User: Which surface of the target does this antibody Fv cover? The target is the 4-hydroxyphenylacetate 3-monooxygenase operon regulatory protein, an AraC family transcriptional regulator from Paraglaciecola polaris.

Target: MKKNETFEQFRQLIEHHYIEHWSVSDYASQIGMTESKLYALCKKMTDQTPSKIIQQRLLIEAKRNLVYTIKPINVIAYELGFQDPAYFSRFFNQQTGISARDFRRRHQV

Starting design: VH: QVQLQQSGAELVRPGTSVKISCKASGYTLTRRLLGWVKQRPGHGLEWIGDISTSLDLTNYNEKFKGKATLTADTSSSTAYMQLSSLTSEDSAVYFCATWNRDTEYWGQGTTLTVSS VL: DIQMTQSSSSFSVSLGDRTTITCKASEDIYNELAWFQQKPGNAPRLLISGASTLQTGVPSRFSGSGSGKDYTLSITSLQTEDVATYYCQQKWDSPLTFGGGTKLEIK

Predicted complex (target, then binder):
Amino acid sequence: MKKNETFEQFRQLIEHHYIEHWSVSDYASQIGMTESKLYALCKKMTDQTPSKIIQQRLLIEAKRNLVYTIKPINVIAYELGFQDPAYFSRFFNQQTGISARDFRRRHQV
Amino acid sequence: QVQLQQSGAELVRPGTSVKISCKASGYTLTRRLLGWVKQRPGHGLEWIGDISTSLDLTNYNEKFKGKATLTADTSSSTAYMQLSSLTSEDSAVYFCATWNRDTEYWGQGTTLTVSS
Amino acid sequence: DIQMTQSSSSFSVSLGDRTTITCKASEDIYNELAWFQQKPGNAPRLLISGASTLQTGVPSRFSGSGSGKDYTLSITSLQTEDVATYYCQQKWDSPLTFGGGTKLEIK
């Protein structure tokens, strides 16, 4: 019960701060625990690291923008808190294996 | 005010390694991409790579893979670049930099001289 | 990799004149272009971001324009403190790349 409540606090913080690119350290501090404890909690609850959970939230939002909007890719990058489109493109490719442009072309409705 | 303070000049022998530091103040290193740039006389500016601790990502220019290793210590707000297997071609000024859409901050540069 | 070409390696220009520095990308970079000024012994200084956005504290005699592959930095009424090397950089795609630089000198 307490672990579920604490994990939900972490997820809610991600919803509010994922475009600010908070680190694992930032989230742990806000919850009042160490990075090691947050890591253990995330592994226990989801079998994933805190970093991976944070990255997935950002990736899901990137995919939504690519599929359901016509925003230019550099606009999407800046709205998701990336300092430049090259950084966004590297992130997206590393997460999905394809470019943001190719993902849009394959999936846009 | 964001400031990036780099470690001092280095004079080293070929075949050794060196670690250059870049300490950030006045801003949160953990929430910004920090990049490294090489400048040799007559060769302009070359991007080496960058590191994001918030996304746990490190990215390298292919030309510098195996040469450069980027790390960061968030508790001390310090980024590091290690250069290995040094040759005279590594003699250069090295800068760290951080940026966003409308601002960019650069360290003062670290001169590396590789001499036998 | 996106190659950035600055066609002139150096200019000599009279004080008070206008000059332009060009930068050509090997492919479209969608205005994700920065202009930097660098004086000997110093780090580069950002002048222009997004091809045309003037940075705070940069004199209004500097301006940037262009689109697609072709970009221009313009300096009107050249001053002595404008003696420097100027670099363009694209931030559209990895690896980030710089132009070769254009050294500006006053006659």

Reply: It covers a largely helical surface. The heavy chain reaches from the target's His21, Trp22 and Asp26 across a hydrophobic patch of Leu58, Phe82, Tyr87 and Phe91 to Asp84 and Arg90. The light chain lies over the target's Asn74, Tyr78, Pro85 and Ala86.

All structures and binding effects here are computed, not measured. Numbering is sequential along each chain. Binder residues are marked heavy or light, and the rest belong to the target.

User: What happens with heavy R32S and heavy S52D?

Reply: This step is predicted to improve binding, and both swaps carry forward. Heavy Asp52, in CDR-H2, keeps the serine's hydrogen bond and packing with Tyr87, while heavy position 32 only grazes Gln83 either way. Elsewhere, heavy Trp47 meets Arg90, and heavy Leu55 leaves Phe82 and Tyr87. These contacts do not clearly explain the gain.

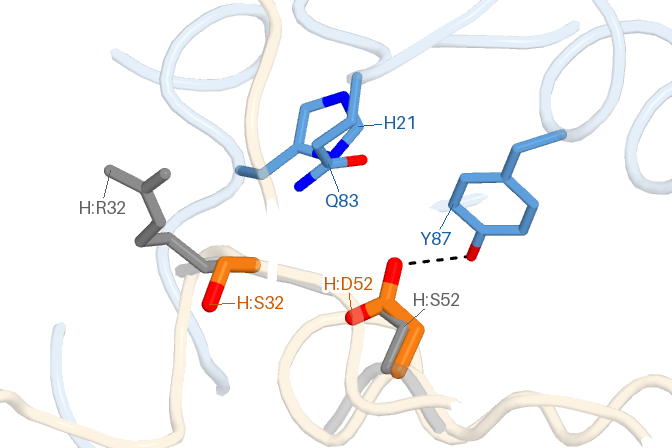
Heavy S52D and R32S near His21, Gln83 and Tyr87, with old side chains gray, new ones orange and target residues blue. The close-ups each come from a single predicted structure, whose polar contacts are dashed; the discussion ignores those that don't recur across predictions.

User: And heavy R31E with light E27S?

Reply: Predicted affinity is far lower than for the best design so far, and no reliable pose emerges. Heavy Arg31, in CDR-H1, rests against Trp22 and forms a salt bridge with Asp26, so glutamate plausibly turns attraction into repulsion. Light Glu27 has no lasting target contact, though its swap may contribute.

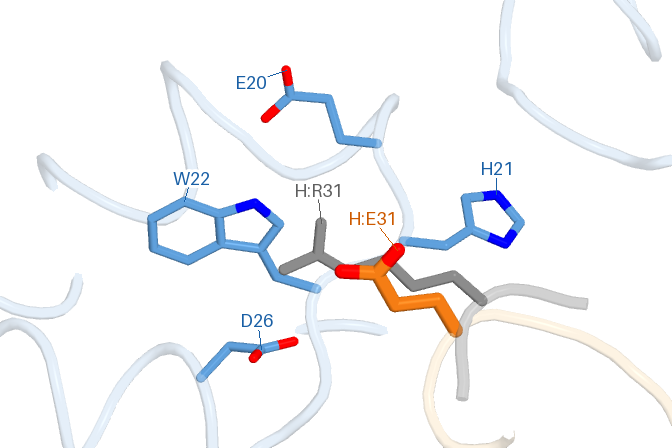
Heavy R31E, overlaid on the earlier pose, near Trp22 and Asp26.

User: What about light W92E and light D93Q, in CDR-L3?

Reply: They are predicted to impair binding severely. Light Trp92 lies against Asn74 and Pro85 and shares a backbone hydrogen bond with Ala86. Glutamate trades all that for a salt bridge to the target's Arg101, while light position 93 stays peripheral. Heavy Arg31 also loses Trp22 and Asp26, suggesting that the new charge pair cannot offset a wider disturbance.

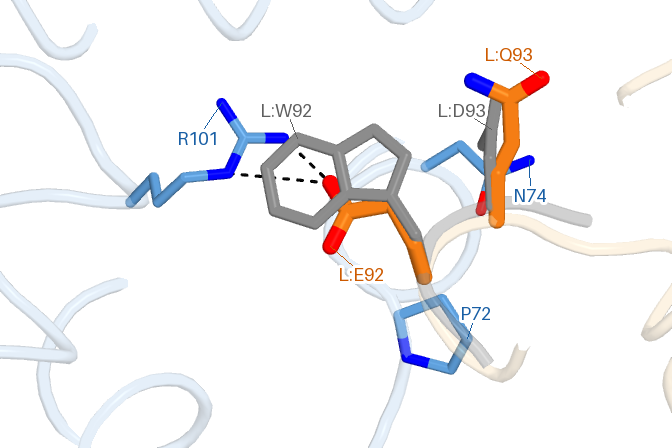
Light W92E and D93Q near the target's Pro72, Asn74 and Arg101, with the old binder overlaid on the new pose.

User: How do heavy L33F and heavy D52M fare?

Reply: Predicted affinity is essentially unchanged, so neither is kept. Heavy Phe33 leans on Gln83, whereas the leucine meets Tyr87. Heavy Met52 gives up the hydrogen bond to Tyr87 but nestles against His21, Phe82 and Tyr87. Broader packing may balance the lost polar contact.

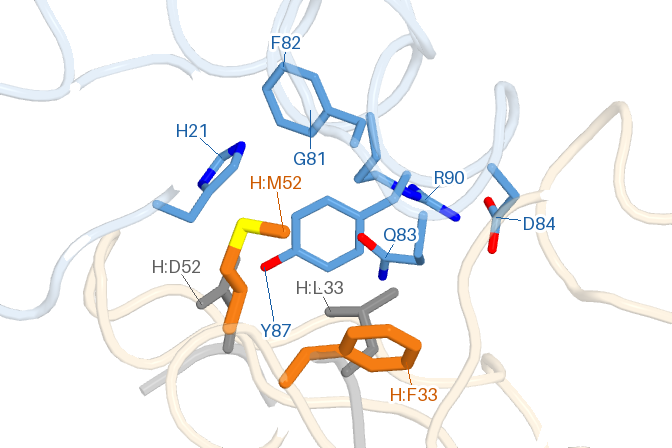
Heavy D52M and L33F among His21, Phe82, Gln83 and Tyr87.

User: Suppose the swaps are heavy D52Y and heavy S54Q.

Reply: That pair is predicted to diminish binding. Heavy Tyr52 still touches Tyr87 but hydrogen-bonds to His21 and Gln83 instead. Heavy Gln54 keeps the serine's bond to the His21 backbone and loses contact with Ser23. Two larger side chains may fit this part of CDR-H2 less well, despite the new hydrogen bonds.

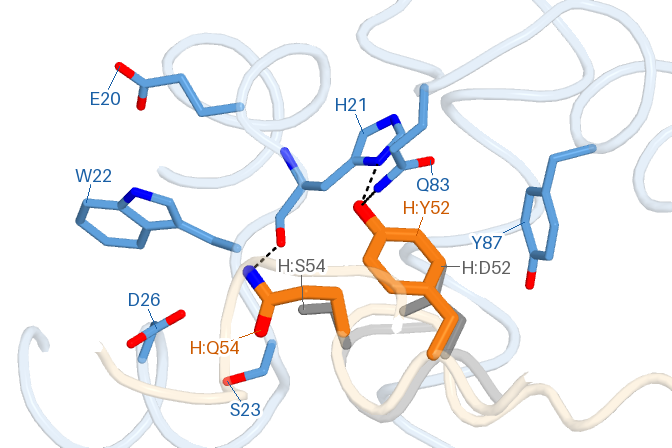
Heavy S54Q and D52Y beside His21, Ser23, Gln83 and Tyr87.

User: What do heavy D52G and light W92F do?

Reply: They are predicted to diminish binding sharply, and the binder's placement becomes uncertain. Glycine removes the side chain that bonds to Tyr87, and phenylalanine offers Asn74 and Pro85 a smaller ring than tryptophan. Either could be responsible.

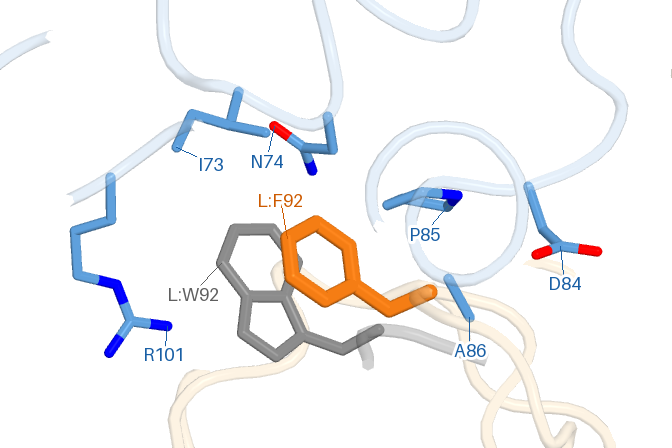
Light W92F, set on the earlier pose, near Asn74, Pro85 and Ala86.

User: And heavy L33D together with heavy N59F?

Reply: Predicted affinity is much lower, with no trustworthy structure to inspect. Heavy Asp33 would put a charge where leucine meets Tyr87, close to the acidic Asp84. Heavy Asn59 touches Arg90 and hydrogen-bonds to Gln94, a bond that a phenylalanine side chain cannot make. Both are plausible costs.

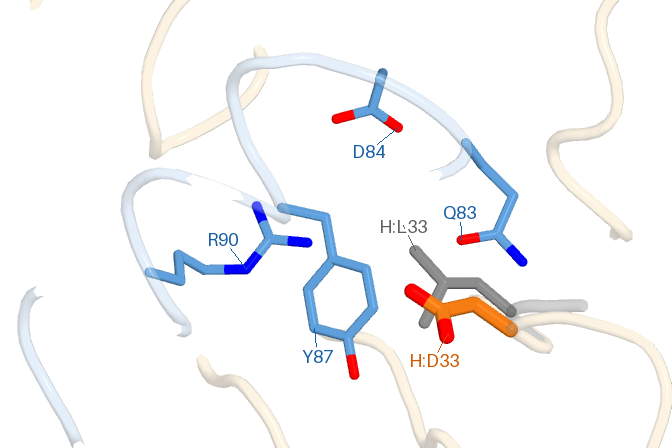
Heavy L33D, overlaid on the earlier pose, near Gln83, Asp84 and Tyr87.

User: What comes of heavy N100T and light Y30F?

Reply: This step is predicted to boost binding and gives the best design so far. Before and after, heavy position 100 in CDR-H3 only brushes Gln83, and light position 30 in CDR-L1 only brushes Asn74. Heavy Leu55 loses contact with Phe91. The contacts leave the gain unexplained.

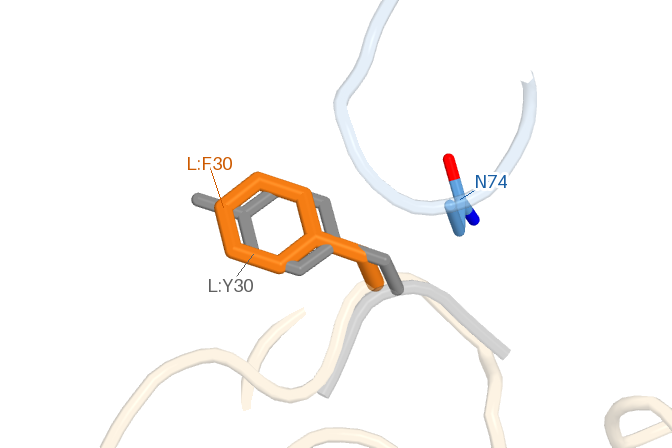
Light Y30F beside Asn74.

User: How about heavy W99K with light E32F?

Reply: These swaps are predicted to impair binding greatly, and the complex cannot be modelled with confidence. Heavy Trp99 hydrogen-bonds to Asp84, which lysine could in principle also engage. Light Glu32 hydrogen-bonds to Asn74 and Tyr78, and phenylalanine lacks the oxygens to do so. That is a likely cost, but the effects are not separated.

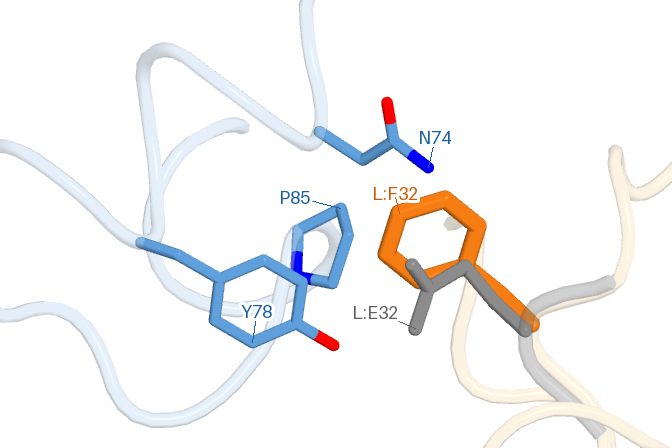
Light E32F, placed on the earlier pose, near Asn74, Tyr78 and Pro85.

User: What is the result of heavy D50Y and light S94M?

Reply: Predicted affinity is far lower, and no dependable pose appears. In the best design so far, heavy Asp50 forms a salt bridge with Arg90, and light Ser94 sits against the same arginine. Removing the charge while adding bulk on both chains may leave Arg90 unpaired and crowded.

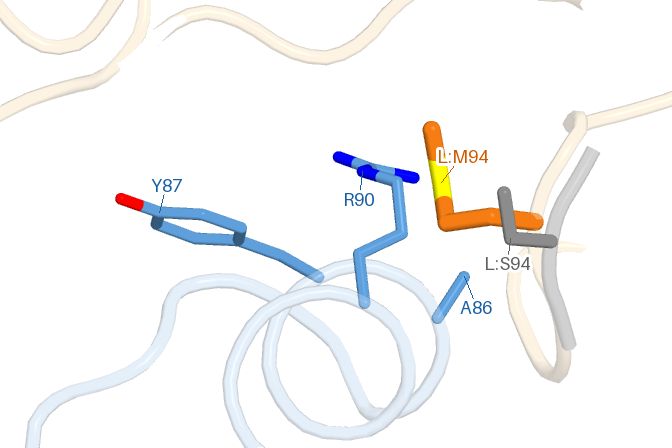
Light S94M, overlaid on the earlier pose, near Ala86, Tyr87 and Arg90.

User: And heavy W99R with light F30Y?

Reply: Predicted affinity is higher, and both swaps are kept. Heavy Arg99, in CDR-H3, replaces tryptophan's hydrogen bond to Asp84 with a salt bridge. Light position 30 returns to its original tyrosine, still just skimming Asn74. Pairing opposite charges is the likelier explanation, although this step does not isolate it.

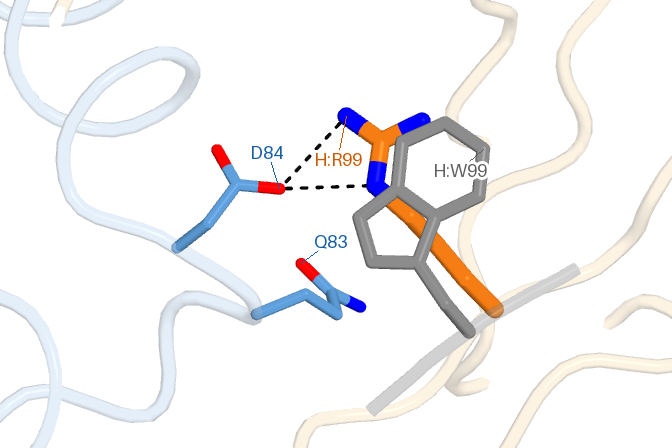
Heavy W99R beside Gln83 and Asp84.

User: What happens with light W92V and light S94M?

Reply: The pair is predicted to diminish binding strongly. Light Val92 keeps the backbone bond to Ala86 but loses tryptophan's packing against Asn74 and Pro85. Light Met94 reaches Ala86 and Tyr87 as well as Arg90, while heavy Asn59 loses Arg90 and Gln94. The missing ring may matter, and the methionine may displace its neighbors.

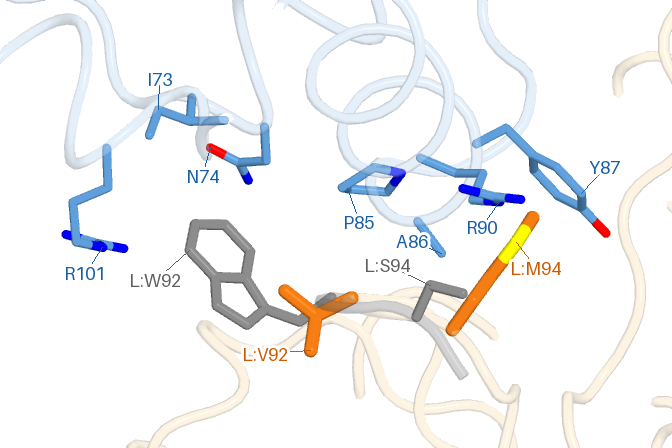
Light W92V and S94M near Asn74, Pro85, Ala86 and Arg90.

User: How do heavy D56N and light Y30K compare?

Reply: Predicted affinity is lower than for the best design so far. Heavy position 56 stays at the fringe of Ser51 and Gln55, and light position 30 at the fringe of Asn74. Heavy Leu55 exchanges His21 for Phe91. Both swaps make the binder more positive, but the contacts show no clear cause.

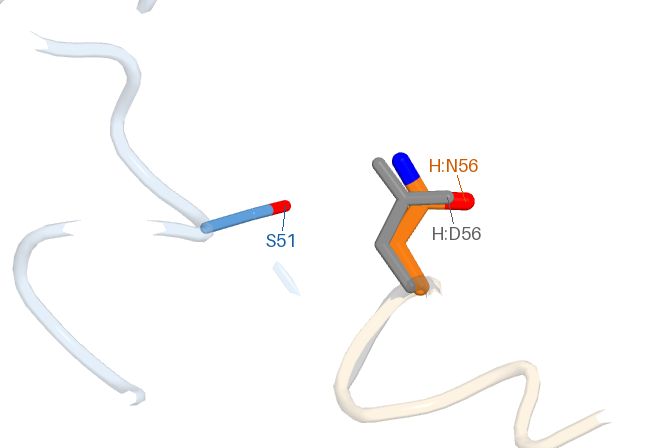
Heavy D56N beside Ser51.

User: What about heavy R31Y and heavy T58I?

Reply: They are predicted to impair binding substantially. Heavy Tyr31 still lies against Trp22, but offers Asp26 a hydrogen bond in place of a salt bridge. Heavy position 58 hardly reaches Gln94 in either form, and heavy Leu55 loses His21. The positive charge of heavy Arg31 may matter beyond its packing.

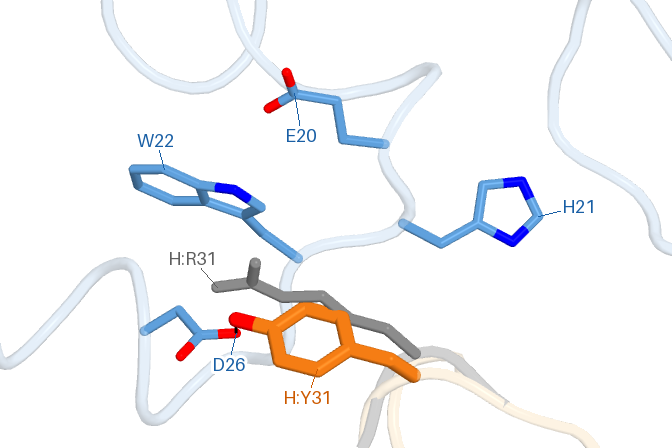
Heavy R31Y near Trp22 and Asp26.

User: How does heavy L55R fare with light E32I?

Reply: This step is predicted to impair binding severely, and the model settles on no convincing arrangement. Heavy Leu55, in CDR-H2, tucks against His21, Leu58 and Phe82, a largely nonpolar spot that probably suits a charged arginine poorly. Isoleucine cannot make the side-chain hydrogen bonds that light Glu32 forms with Asn74 and Tyr78. Either swap could account for the drop.

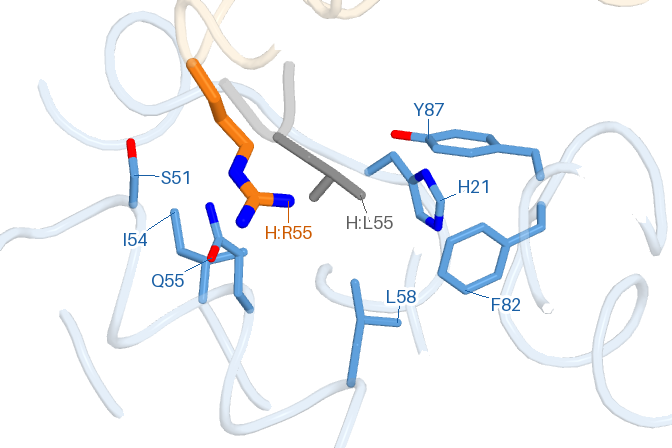
Heavy L55R, overlaid on the earlier pose, near His21, Gln55, Leu58 and Phe82.

User: And heavy R31S with heavy D52S?

Reply: Predicted affinity is much lower. Heavy Ser31 has no stable hold on the target, so arginine's contacts with Trp22 and Asp26 vanish. Heavy Ser52 engages Tyr87 as the aspartate does, while heavy Asn59 loses its bond to Gln94. The missing arginine is the more visible suspect, though the reversion may also cost something.

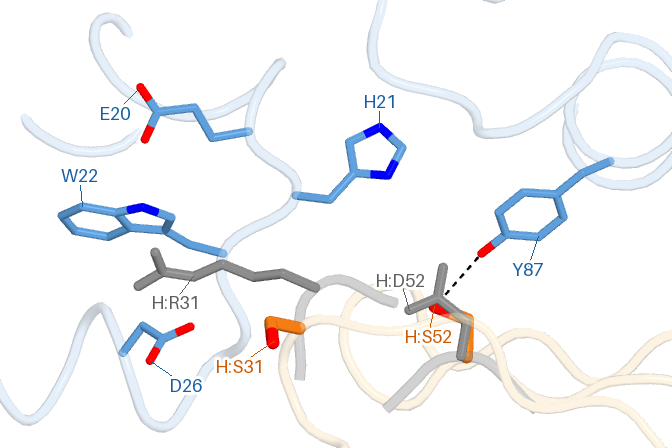
Heavy R31S and D52S near Trp22, Asp26 and Tyr87.

User: What do heavy L55F and light E27K do?

Reply: This step is predicted to diminish binding greatly. Heavy Leu55 sits among His21, Leu58 and Phe82, and its backbone hydrogen-bonds to Gln55. Phenylalanine gains packing against Gln55 and Phe91 but loses Phe82 and that bond, so the bulky ring may shift CDR-H2. Light position 27 remains without a persistent contact, though its charge reversal could contribute.

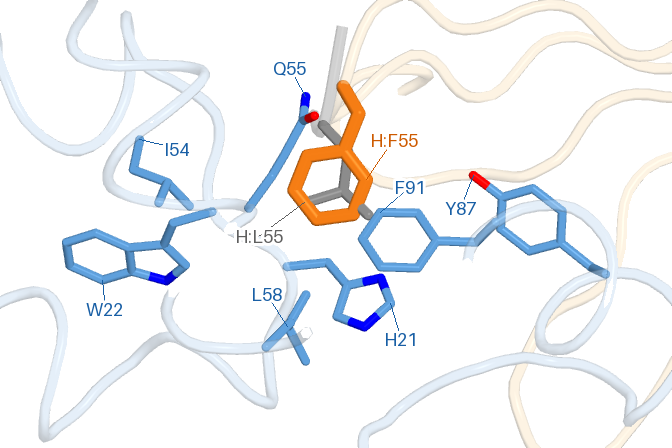
Heavy L55F among His21, Gln55, Leu58 and Phe91.

User: Which design is the best overall?

Reply: It carries heavy R32S, S52D, W99R and N100T, with the light chain back at its starting sequence. Its predicted affinity is far higher than the starting design's, and its interface is modelled with confidence.

Final design: VH: QVQLQQSGAELVRPGTSVKISCKASGYTLTRSLLGWVKQRPGHGLEWIGDIDTSLDLTNYNEKFKGKATLTADTSSSTAYMQLSSLTSEDSAVYFCATRTRDTEYWGQGTTLTVSS VL: DIQMTQSSSSFSVSLGDRTTITCKASEDIYNELAWFQQKPGNAPRLLISGASTLQTGVPSRFSGSGSGKDYTLSITSLQTEDVATYYCQQKWDSPLTFGGGTKLEIK

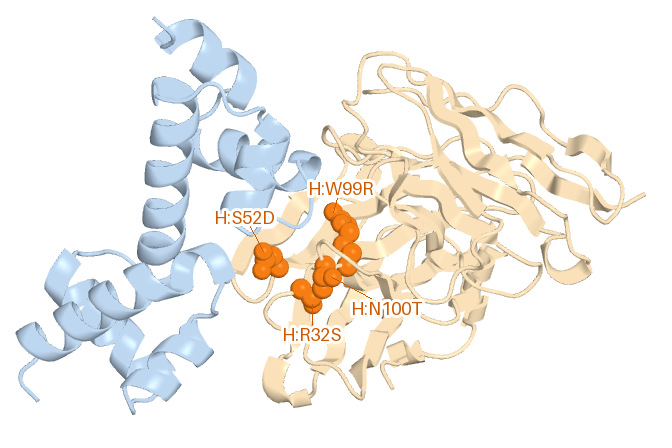
The whole final complex, with the target pale blue, the binder pale orange and the side chains that differ from the start as orange spheres.

User: What does this target want from a binder?

Reply: Every step pairs two swaps, so the preference at any one position is an inference. The predictions favor arginines facing the target's aspartates: heavy Arg31 at Asp26 and Trp22, and heavy Arg99 at Asp84. Between them, they favor leucine at heavy position 55, against Leu58 and Phe82, and a nonpolar residue at heavy position 33, near Tyr87. Compact hydrogen-bonding residues suit heavy positions 52 and 54, although heavy Met52 is tolerated alongside heavy Phe33. On the light chain, they favor light Glu32 bonding to Asn74 and Tyr78, and the broad ring of light Trp92 over Asn74 and Pro85.

The predictions disfavor removing the positive charge at heavy position 31, putting a charge or a ring at heavy position 55, shrinking light Trp92 or making light Glu32 nonpolar. They also argue against bulk around Arg90, where the small polar side chains of heavy Asp50, heavy Asn59 and light Ser94 appear to fit best.